# Substitutions in a nanobody directed at a Psychrobacter barstar-domain protein

A tryptophan on an aspartate-rich helix marked the site examined on the target, a barstar (barnase inhibitor) domain-containing protein from Psychrobacter. Binding was never measured; all structures and outcomes were computed predictions.

Target sequence: MSQAIYYINQNGINQNGTTLSDSIPEQAVNIPIGKVLDKENLLTSLAKACDFPSYFVHNWDSAWDCLTDSDVTHLQLSLTKTETINTKDFNVFKSIIEDAYKDFGKPQLWVIVSSEIVSSEDKD

Starting nanobody (VHH) sequence: QVQLVESGGALVQPGGSLRLSCAASGFALSLYAMRWYRQAPGKEREWVATISRGGANIAYEDSVKGRFTISRDDARNTVYLQMNSLKPEDTAVYYCAKLRYDPELRSPEISWGQGTQVTVSS

A model of the two together, with the target as the first chain:
Amino acid sequence: MSQAIYYINQNGINQNGTTLSDSIPEQAVNIPIGKVLDKENLLTSLAKACDFPSYFVHNWDSAWDCLTDSDVTHLQLSLTKTETINTKDFNVFKSIIEDAYKDFGKPQLWVIVSSEIVSSEDKD
Amino acid sequence: QVQLVESGGALVQPGGSLRLSCAASGFALSLYAMRWYRQAPGKEREWVATISRGGANIAYEDSVKGRFTISRDDARNTVYLQMNSLKPEDTAVYYCAKLRYDPELRSPEISWGQGTQVTVSS
């Protein structure tokens, strides 16, 4: 049973997401994000975390190209300190992960949330 | 003008080998992940192999793993498909493809070549 994206409560325990009882994989590369999650911050942090090559152009298409050519297999993204989420940008970011995983079996993403943050996010 | 031209298709006997080439013009191949697809008579076009933009990652459809090898030569603006141990079920028109990935539109565009015919028959 494998998915591209998993959601974890910040305590590392399963709420209604009881399908993942283990902690985040040790090899998971952290994508640092602060108070605002938007396109610019996601692209900057992903590129730095995954060591994107010099041909990276700061846009979604190039991020998919660089990610699918990367050797990164596991990612983590903590939203516990995030105050504002641009839902459109986050959905596009998730699409990149899902499409890369579909094509190459990697990477997988663990999203660490607190229960209070999720209420403002648009569903897929 | 973006153009993909496949070549190297031929009639071969079972167990034979072929090398397909896909020459790109009007764009730099090095900017894109590339794929091979094939379409057998009366069937839907199916994915065969994918190579990532820089060549670091490669994926194959299960029925061709171990027999087919995708590669790229960005200096020559060309993608290859080496096909070994060919079987009658490999008979198809083979297409090279470039995807323009646009996750905001969720509607990736595929640029196709005209295809090259591979026939495996005794």

Residues were numbered sequentially along each chain, not by an antibody scheme. All three binding loops (CDR1 to CDR3) met the target. Each mutant was made from the working design, the best nanobody up to that point.

## Mutant 1

Predicted affinity went down on changing tyrosine 101 to glycine. This CDR3 tyrosine had rested against target Trp64, Ile96 and Asp99 and hydrogen-bonded to Asp99. Without it the nanobody could not be placed reliably, suggesting that the ring served as an anchor.

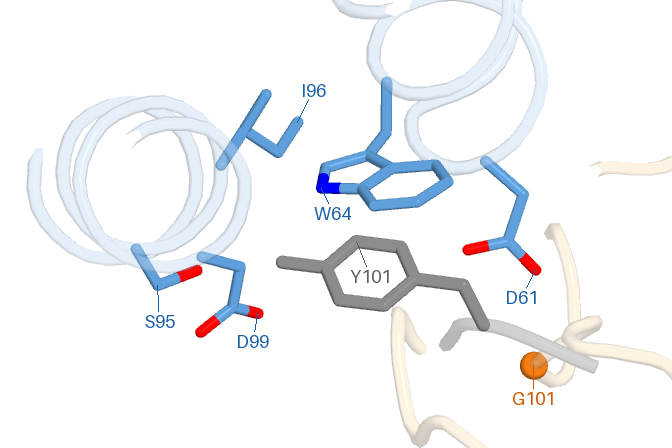
Tyrosine 101 to glycine near target Trp64, Ile96 and Asp99, with the old side chain gray, the new residue orange and target residues blue. These views use one predicted model apiece and draw its polar contacts as dashes; the text follows the consensus of the predictions, so the two can differ.

## Mutant 2

Applied together, threonine 50 to serine and proline 103 to alanine favored predicted binding, and both were kept. In CDR2, Ser50 still touched target Phe104; in CDR3, Ala103 retained target Trp60 but lost Val92. Binder Tyr101 gained a hydrogen bond to target Ser95, while binder Gly55 and Ala56 lost backbone bonds to target Asp69. Smaller residues may have let the loops settle, but neither substitution was tested alone.

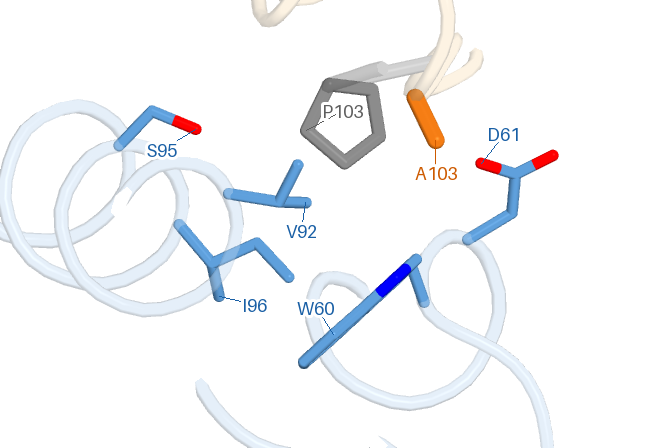
Proline 103 to alanine near target Trp60 and Val92.

## Mutant 3

The pairing of arginine 53 to glycine with aspartate 102 to isoleucine was predicted to be strongly affinity-lowering. Arg53 in CDR2 had lain against target Tyr55 and formed a salt bridge with Asp65, whereas glycine only grazed Asp69. Binder Asp102 had merely brushed target Asp61, so losing the arginine seemed the likelier cause.

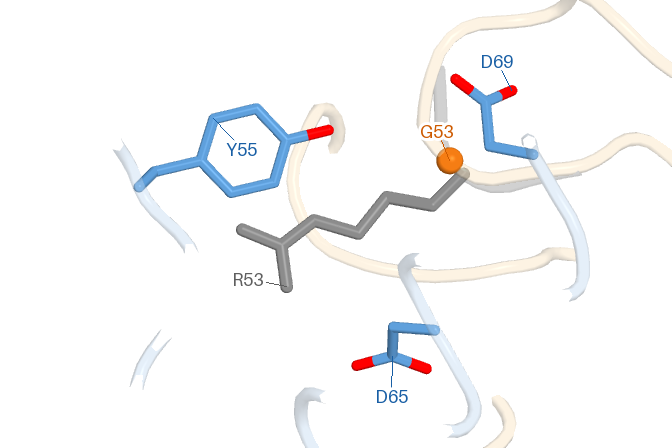
Arginine 53 to glycine near target Tyr55, Asp65 and Asp69.

## Mutant 4

For arginine 106 to leucine, computed binding was about flat, and arginine stayed. Its glancing contacts from CDR3 gave way to leucine packing against target Val92 and Ser95, with a backbone hydrogen bond to Ser95. The closer fit brought no evident benefit.

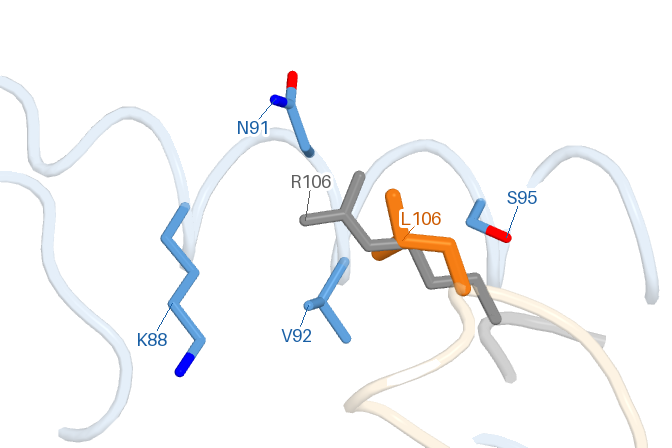
Arginine 106 to leucine near target Lys88, Asn91, Val92 and Ser95.

## Mutant 5

Isoleucine 51 to tryptophan with arginine 53 to serine greatly weakened modelled binding, leaving no dependable arrangement of the complex. Serine could not replace the salt bridge to target Asp65. Binder Ile51 had hardly reached target Phe104, so a bulky ring there may have disturbed CDR2 itself.

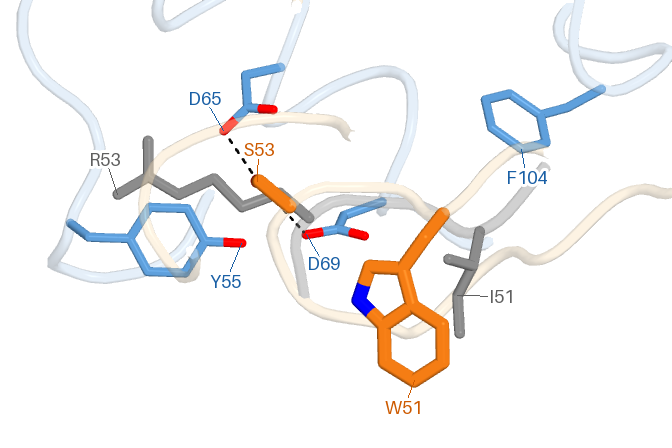
Isoleucine 51 to tryptophan and arginine 53 to serine near target Tyr55, Asp65 and Phe104.

## Mutant 6

Predicted affinity fell sharply for serine 50 to glycine with serine 52 to glycine. Both serines had touched target Phe104, and Ser52 had also hydrogen-bonded to target Asp69. The mutant's placement was uncertain, perhaps because the glycines both removed these contacts and loosened CDR2.

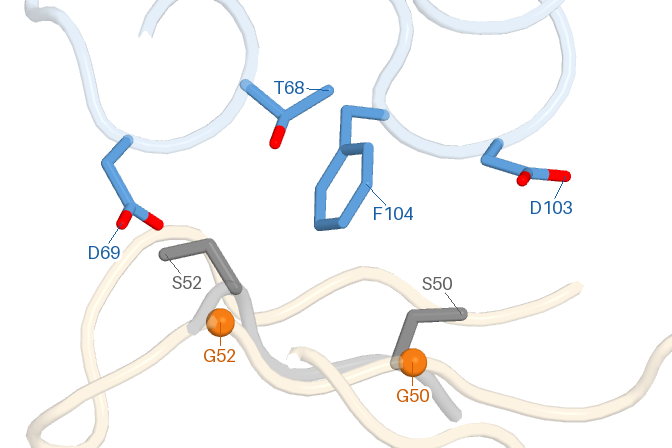
Serines 50 and 52 to glycine near target Thr68, Asp69 and Phe104.

## Mutant 7

Applied to the working design, serine 107 to glycine favored predicted binding and was carried forward. The serine had only skimmed target Asp99, and glycine made no lasting contact. Neighboring Arg106, however, gained packing and a hydrogen bond with target Ser95, while binder Tyr101 lost its bond to that residue and binder Ala33 left target Trp64. The benefit was probably indirect, through a more pliable CDR3.

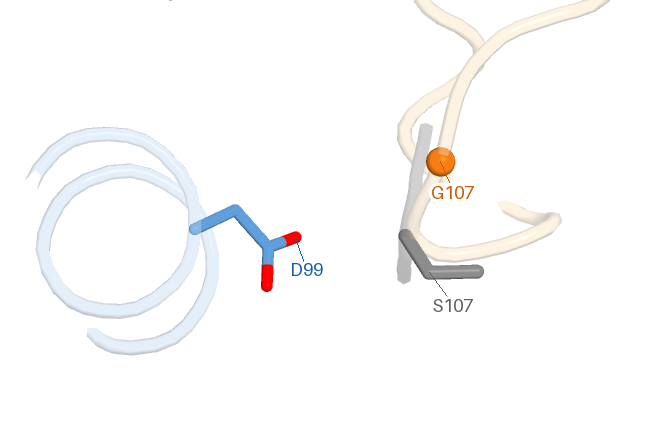
Serine 107 to glycine near target Asp99.

## Mutant 8

Tyrosine 101 to phenylalanine was predicted to be affinity-lowering. The ring still met target Trp64 and Ile96 and now reached Trp60, Val92 and Ser95, but the hydrogen bond to Asp99 was gone. Broader packing apparently did not make up for the missing hydroxyl.

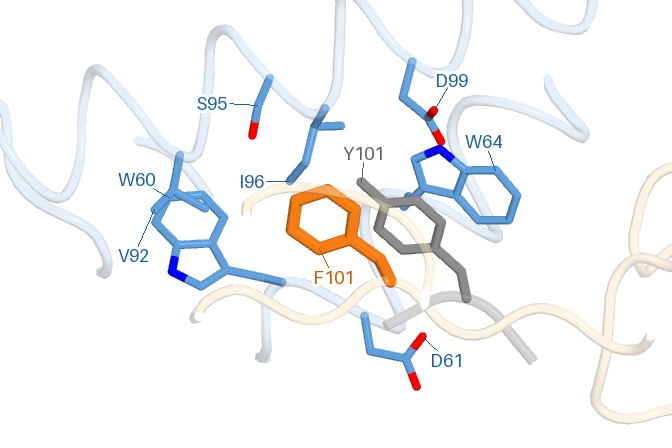
Tyrosine 101 to phenylalanine near target Trp60, Trp64, Ile96 and Asp99.

## Mutant 9

For arginine 35 to leucine with aspartate 102 to serine, computed binding was down. Leucine removed the CDR1 salt bridge to target Asp103, while serine relieved a close approach of like charges at target Asp61. The lost bridge plausibly outweighed that relief.

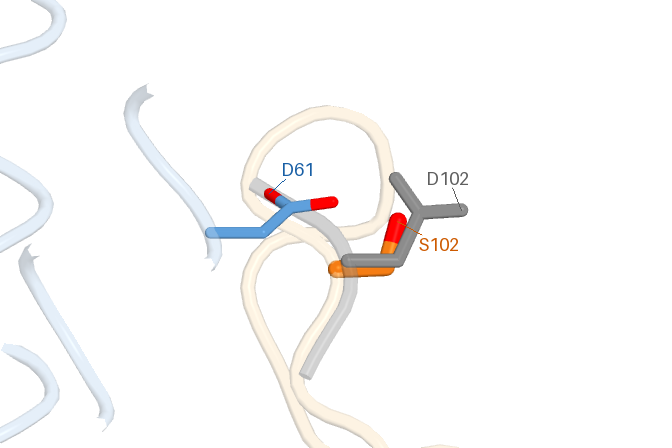
Aspartate 102 to serine near target Asp61.

## Mutant 10

Arginine 53 to serine with isoleucine 58 to proline greatly weakened predicted binding. Serine kept only faint contact with target Tyr55 and Asp65, without a salt bridge. Proline may also have strained CDR2, since adjacent Asn57 lost its hydrogen bond to target Lys106.

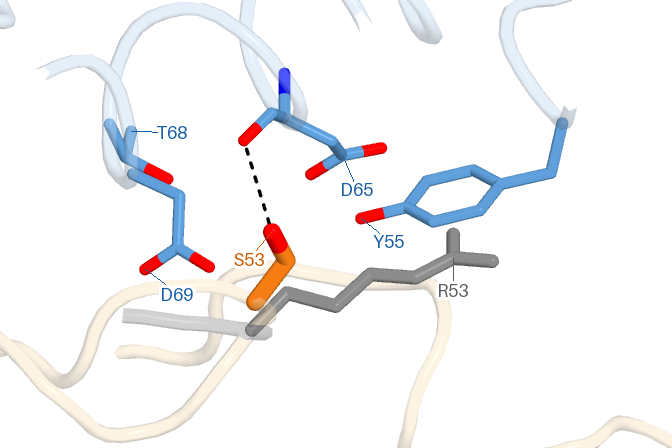
Arginine 53 to serine near target Tyr55, Asp65, Thr68 and Asp69.

## Mutant 11

Predicted affinity dropped steeply for serine 50 to threonine with arginine 106 to glycine. In the working design, Arg106 had hydrogen-bonded to target Ser95 and formed salt bridges with Glu98 and Asp99; glycine did neither. Thr50 gained a hydrogen bond to target Asp103, but the nanobody shifted and its Arg53 lost the bridge to target Asp65. Either substitution could have caused the movement.

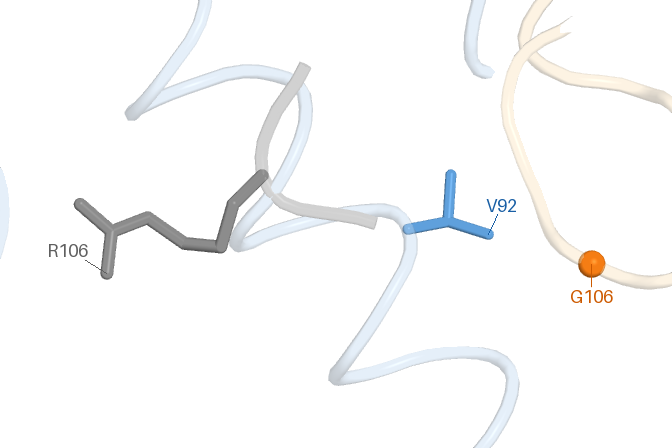
Arginine 106 to glycine near target Val92, with the previous binder superposed on the new pose.

## Mutant 12

Applied together, asparagine 57 to tyrosine and tyrosine 101 to arginine strongly disfavored modelled binding, and no credible pose emerged. Asn57 in CDR2 had hydrogen-bonded to target Lys106 and the backbone of Thr68 and Ser70. A ring probably fitted that polar niche poorly, while arginine would have put a charge beside target Trp64 and Ile96.

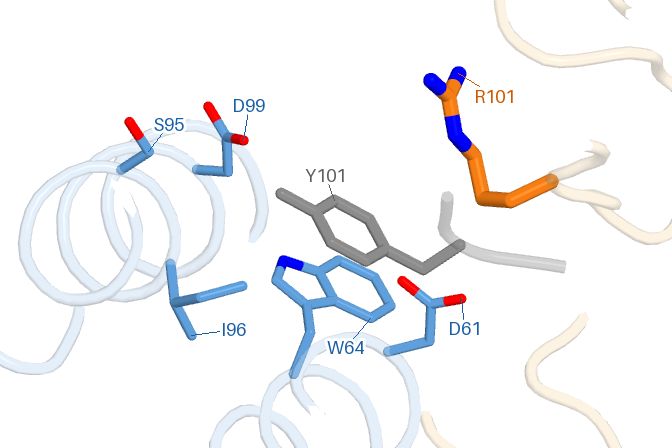
Tyrosine 101 to arginine near target Trp64, Ile96 and Asp99, with the mutant superposed on the earlier pose.

## Mutant 13

Arginine 106 to leucine, repeated with Gly107 now present, weakened predicted binding. Leucine made the same contacts as in mutant 4, but this time displaced an arginine paired with target Glu98 and Asp99. Binder Tyr101 also lost its hold on Asp99. The substitution seemingly cost more once the arginine was engaged.

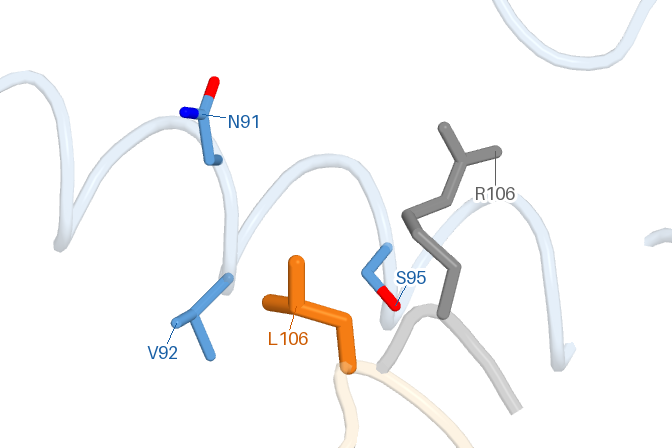
Arginine 106 to leucine near target Asn91, Val92 and Ser95, with the previous binder superposed on the new pose.

## Mutant 14

The pairing of alanine 33 to asparagine with glycine 54 to alanine was predicted to be affinity-enhancing, and both entered the working design. In CDR1, where Ala33 had lacked a stable contact, asparagine lay against target Trp64 and hydrogen-bonded to Thr68. Ala54 preserved the backbone bond to target Asp69 and may have stiffened CDR2. Their contributions were not separated.

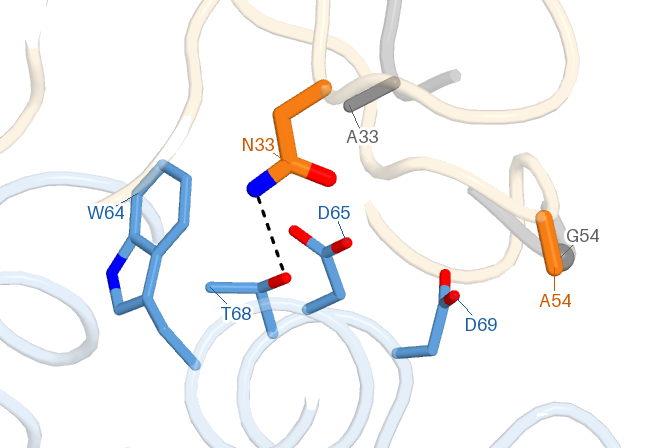
Alanine 33 to asparagine and glycine 54 to alanine near target Trp64, Thr68 and Asp69.

## Mutant 15

For serine 50 to arginine, computed binding was sharply down. Arginine kept contact with target Phe104 and added a salt bridge to Asp103. However, binder Asn57 lost its bond to target Lys106, and binder Tyr101 parted from target Asp61. Despite its complementary charge, the long side chain probably crowded the interface.

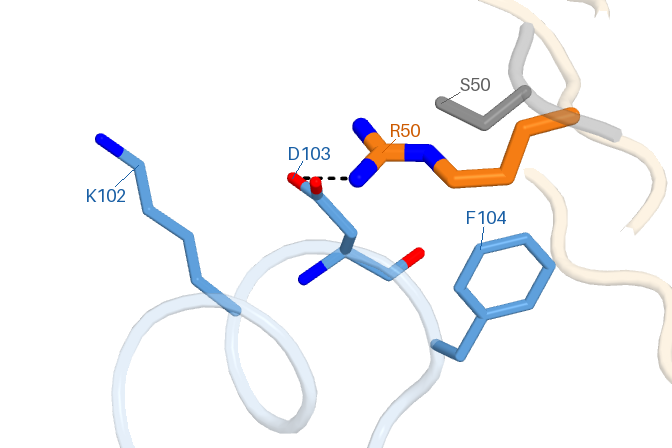
Serine 50 to arginine near target Lys102, Asp103 and Phe104.

## Mutant 16

Serine 50 to tryptophan with arginine 53 to tyrosine lowered predicted affinity greatly, and the complex was poorly defined. Tryptophan was probably too large beside target Phe104, and tyrosine lacked the charge to pair with target Asp65.

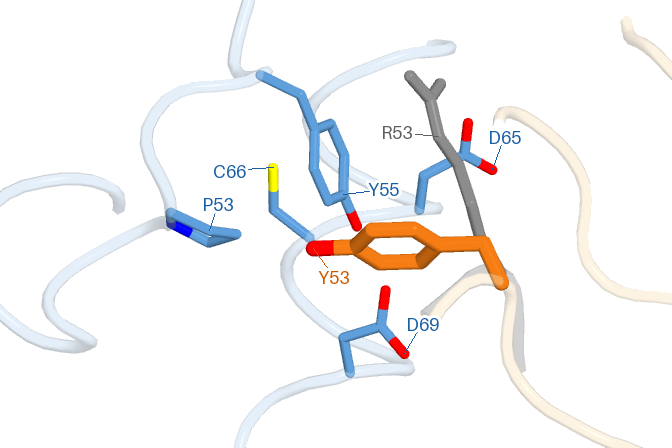
Arginine 53 to tyrosine near target Tyr55 and Asp65, with the mutant superposed on the earlier pose.

## Mutant 17

Applied to the working design, asparagine 57 to glutamine strongly disfavored predicted binding. Glutamine kept hydrogen bonds to target Ser70 and Lys106 and reached Asp71, but lost the bond to the Thr68 backbone. Binder Ser52 and Ala56 also lost packing against target Thr68 and Asp69, respectively. The extra methylene may have pushed CDR2 out of position.

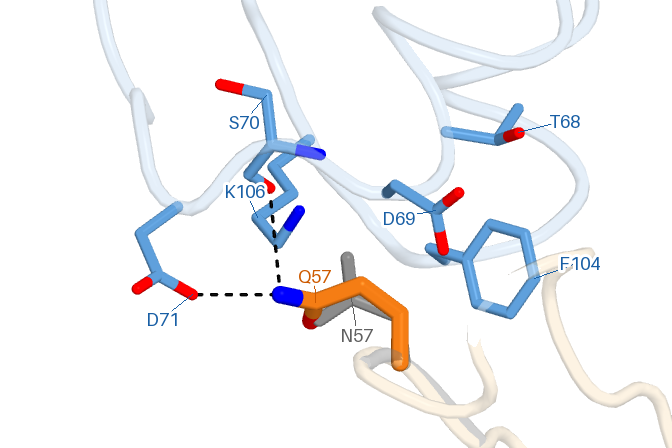
Asparagine 57 to glutamine near target Thr68, Ser70, Asp71 and Lys106.

## The final design and the preferences of the site

Mutant 14 was the best design, with predicted binding far better than at the start. It carried alanine 33 to asparagine, threonine 50 to serine, glycine 54 to alanine, proline 103 to alanine and serine 107 to glycine, and its interface was modelled with confidence.

Final sequence: QVQLVESGGALVQPGGSLRLSCAASGFALSLYNMRWYRQAPGKEREWVASISRAGANIAYEDSVKGRFTISRDDARNTVYLQMNSLKPEDTAVYYCAKLRYDAELRGPEISWGQGTQVTVSS

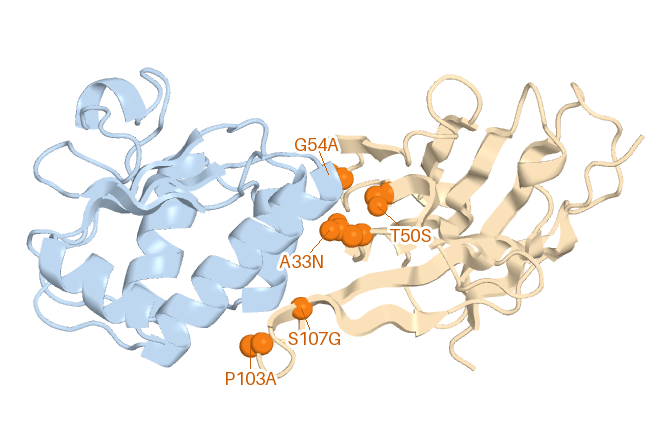
The final complex, with the target pale blue, the binder pale orange and side chains differing from the start as orange spheres.

The predictions favored tyrosine at binder position 101, its ring against target Trp64 and Ile96 and its hydroxyl available to Asp99. They also favored arginines at 35 and 53, opposite target Asp103 and Asp65, although neither was replaced alone. In CDR2, short polar side chains suited the surface around target Thr68, Asp69 and Phe104: serine at 50 and 52, and asparagine at 57. In CDR3, glycine was preferred at 107 and, with it, arginine at 106. Binder Asn33, Ala54 and Ala103 were supported only as members of pairs.

The predictions disfavored bulk at 50, extra length at 57, loss of the hydroxyl at 101 and mutants that removed the salt-bridging arginines. New contacts were generally a poor trade when they displaced established hydrogen bonds and charge pairs at those anchoring positions.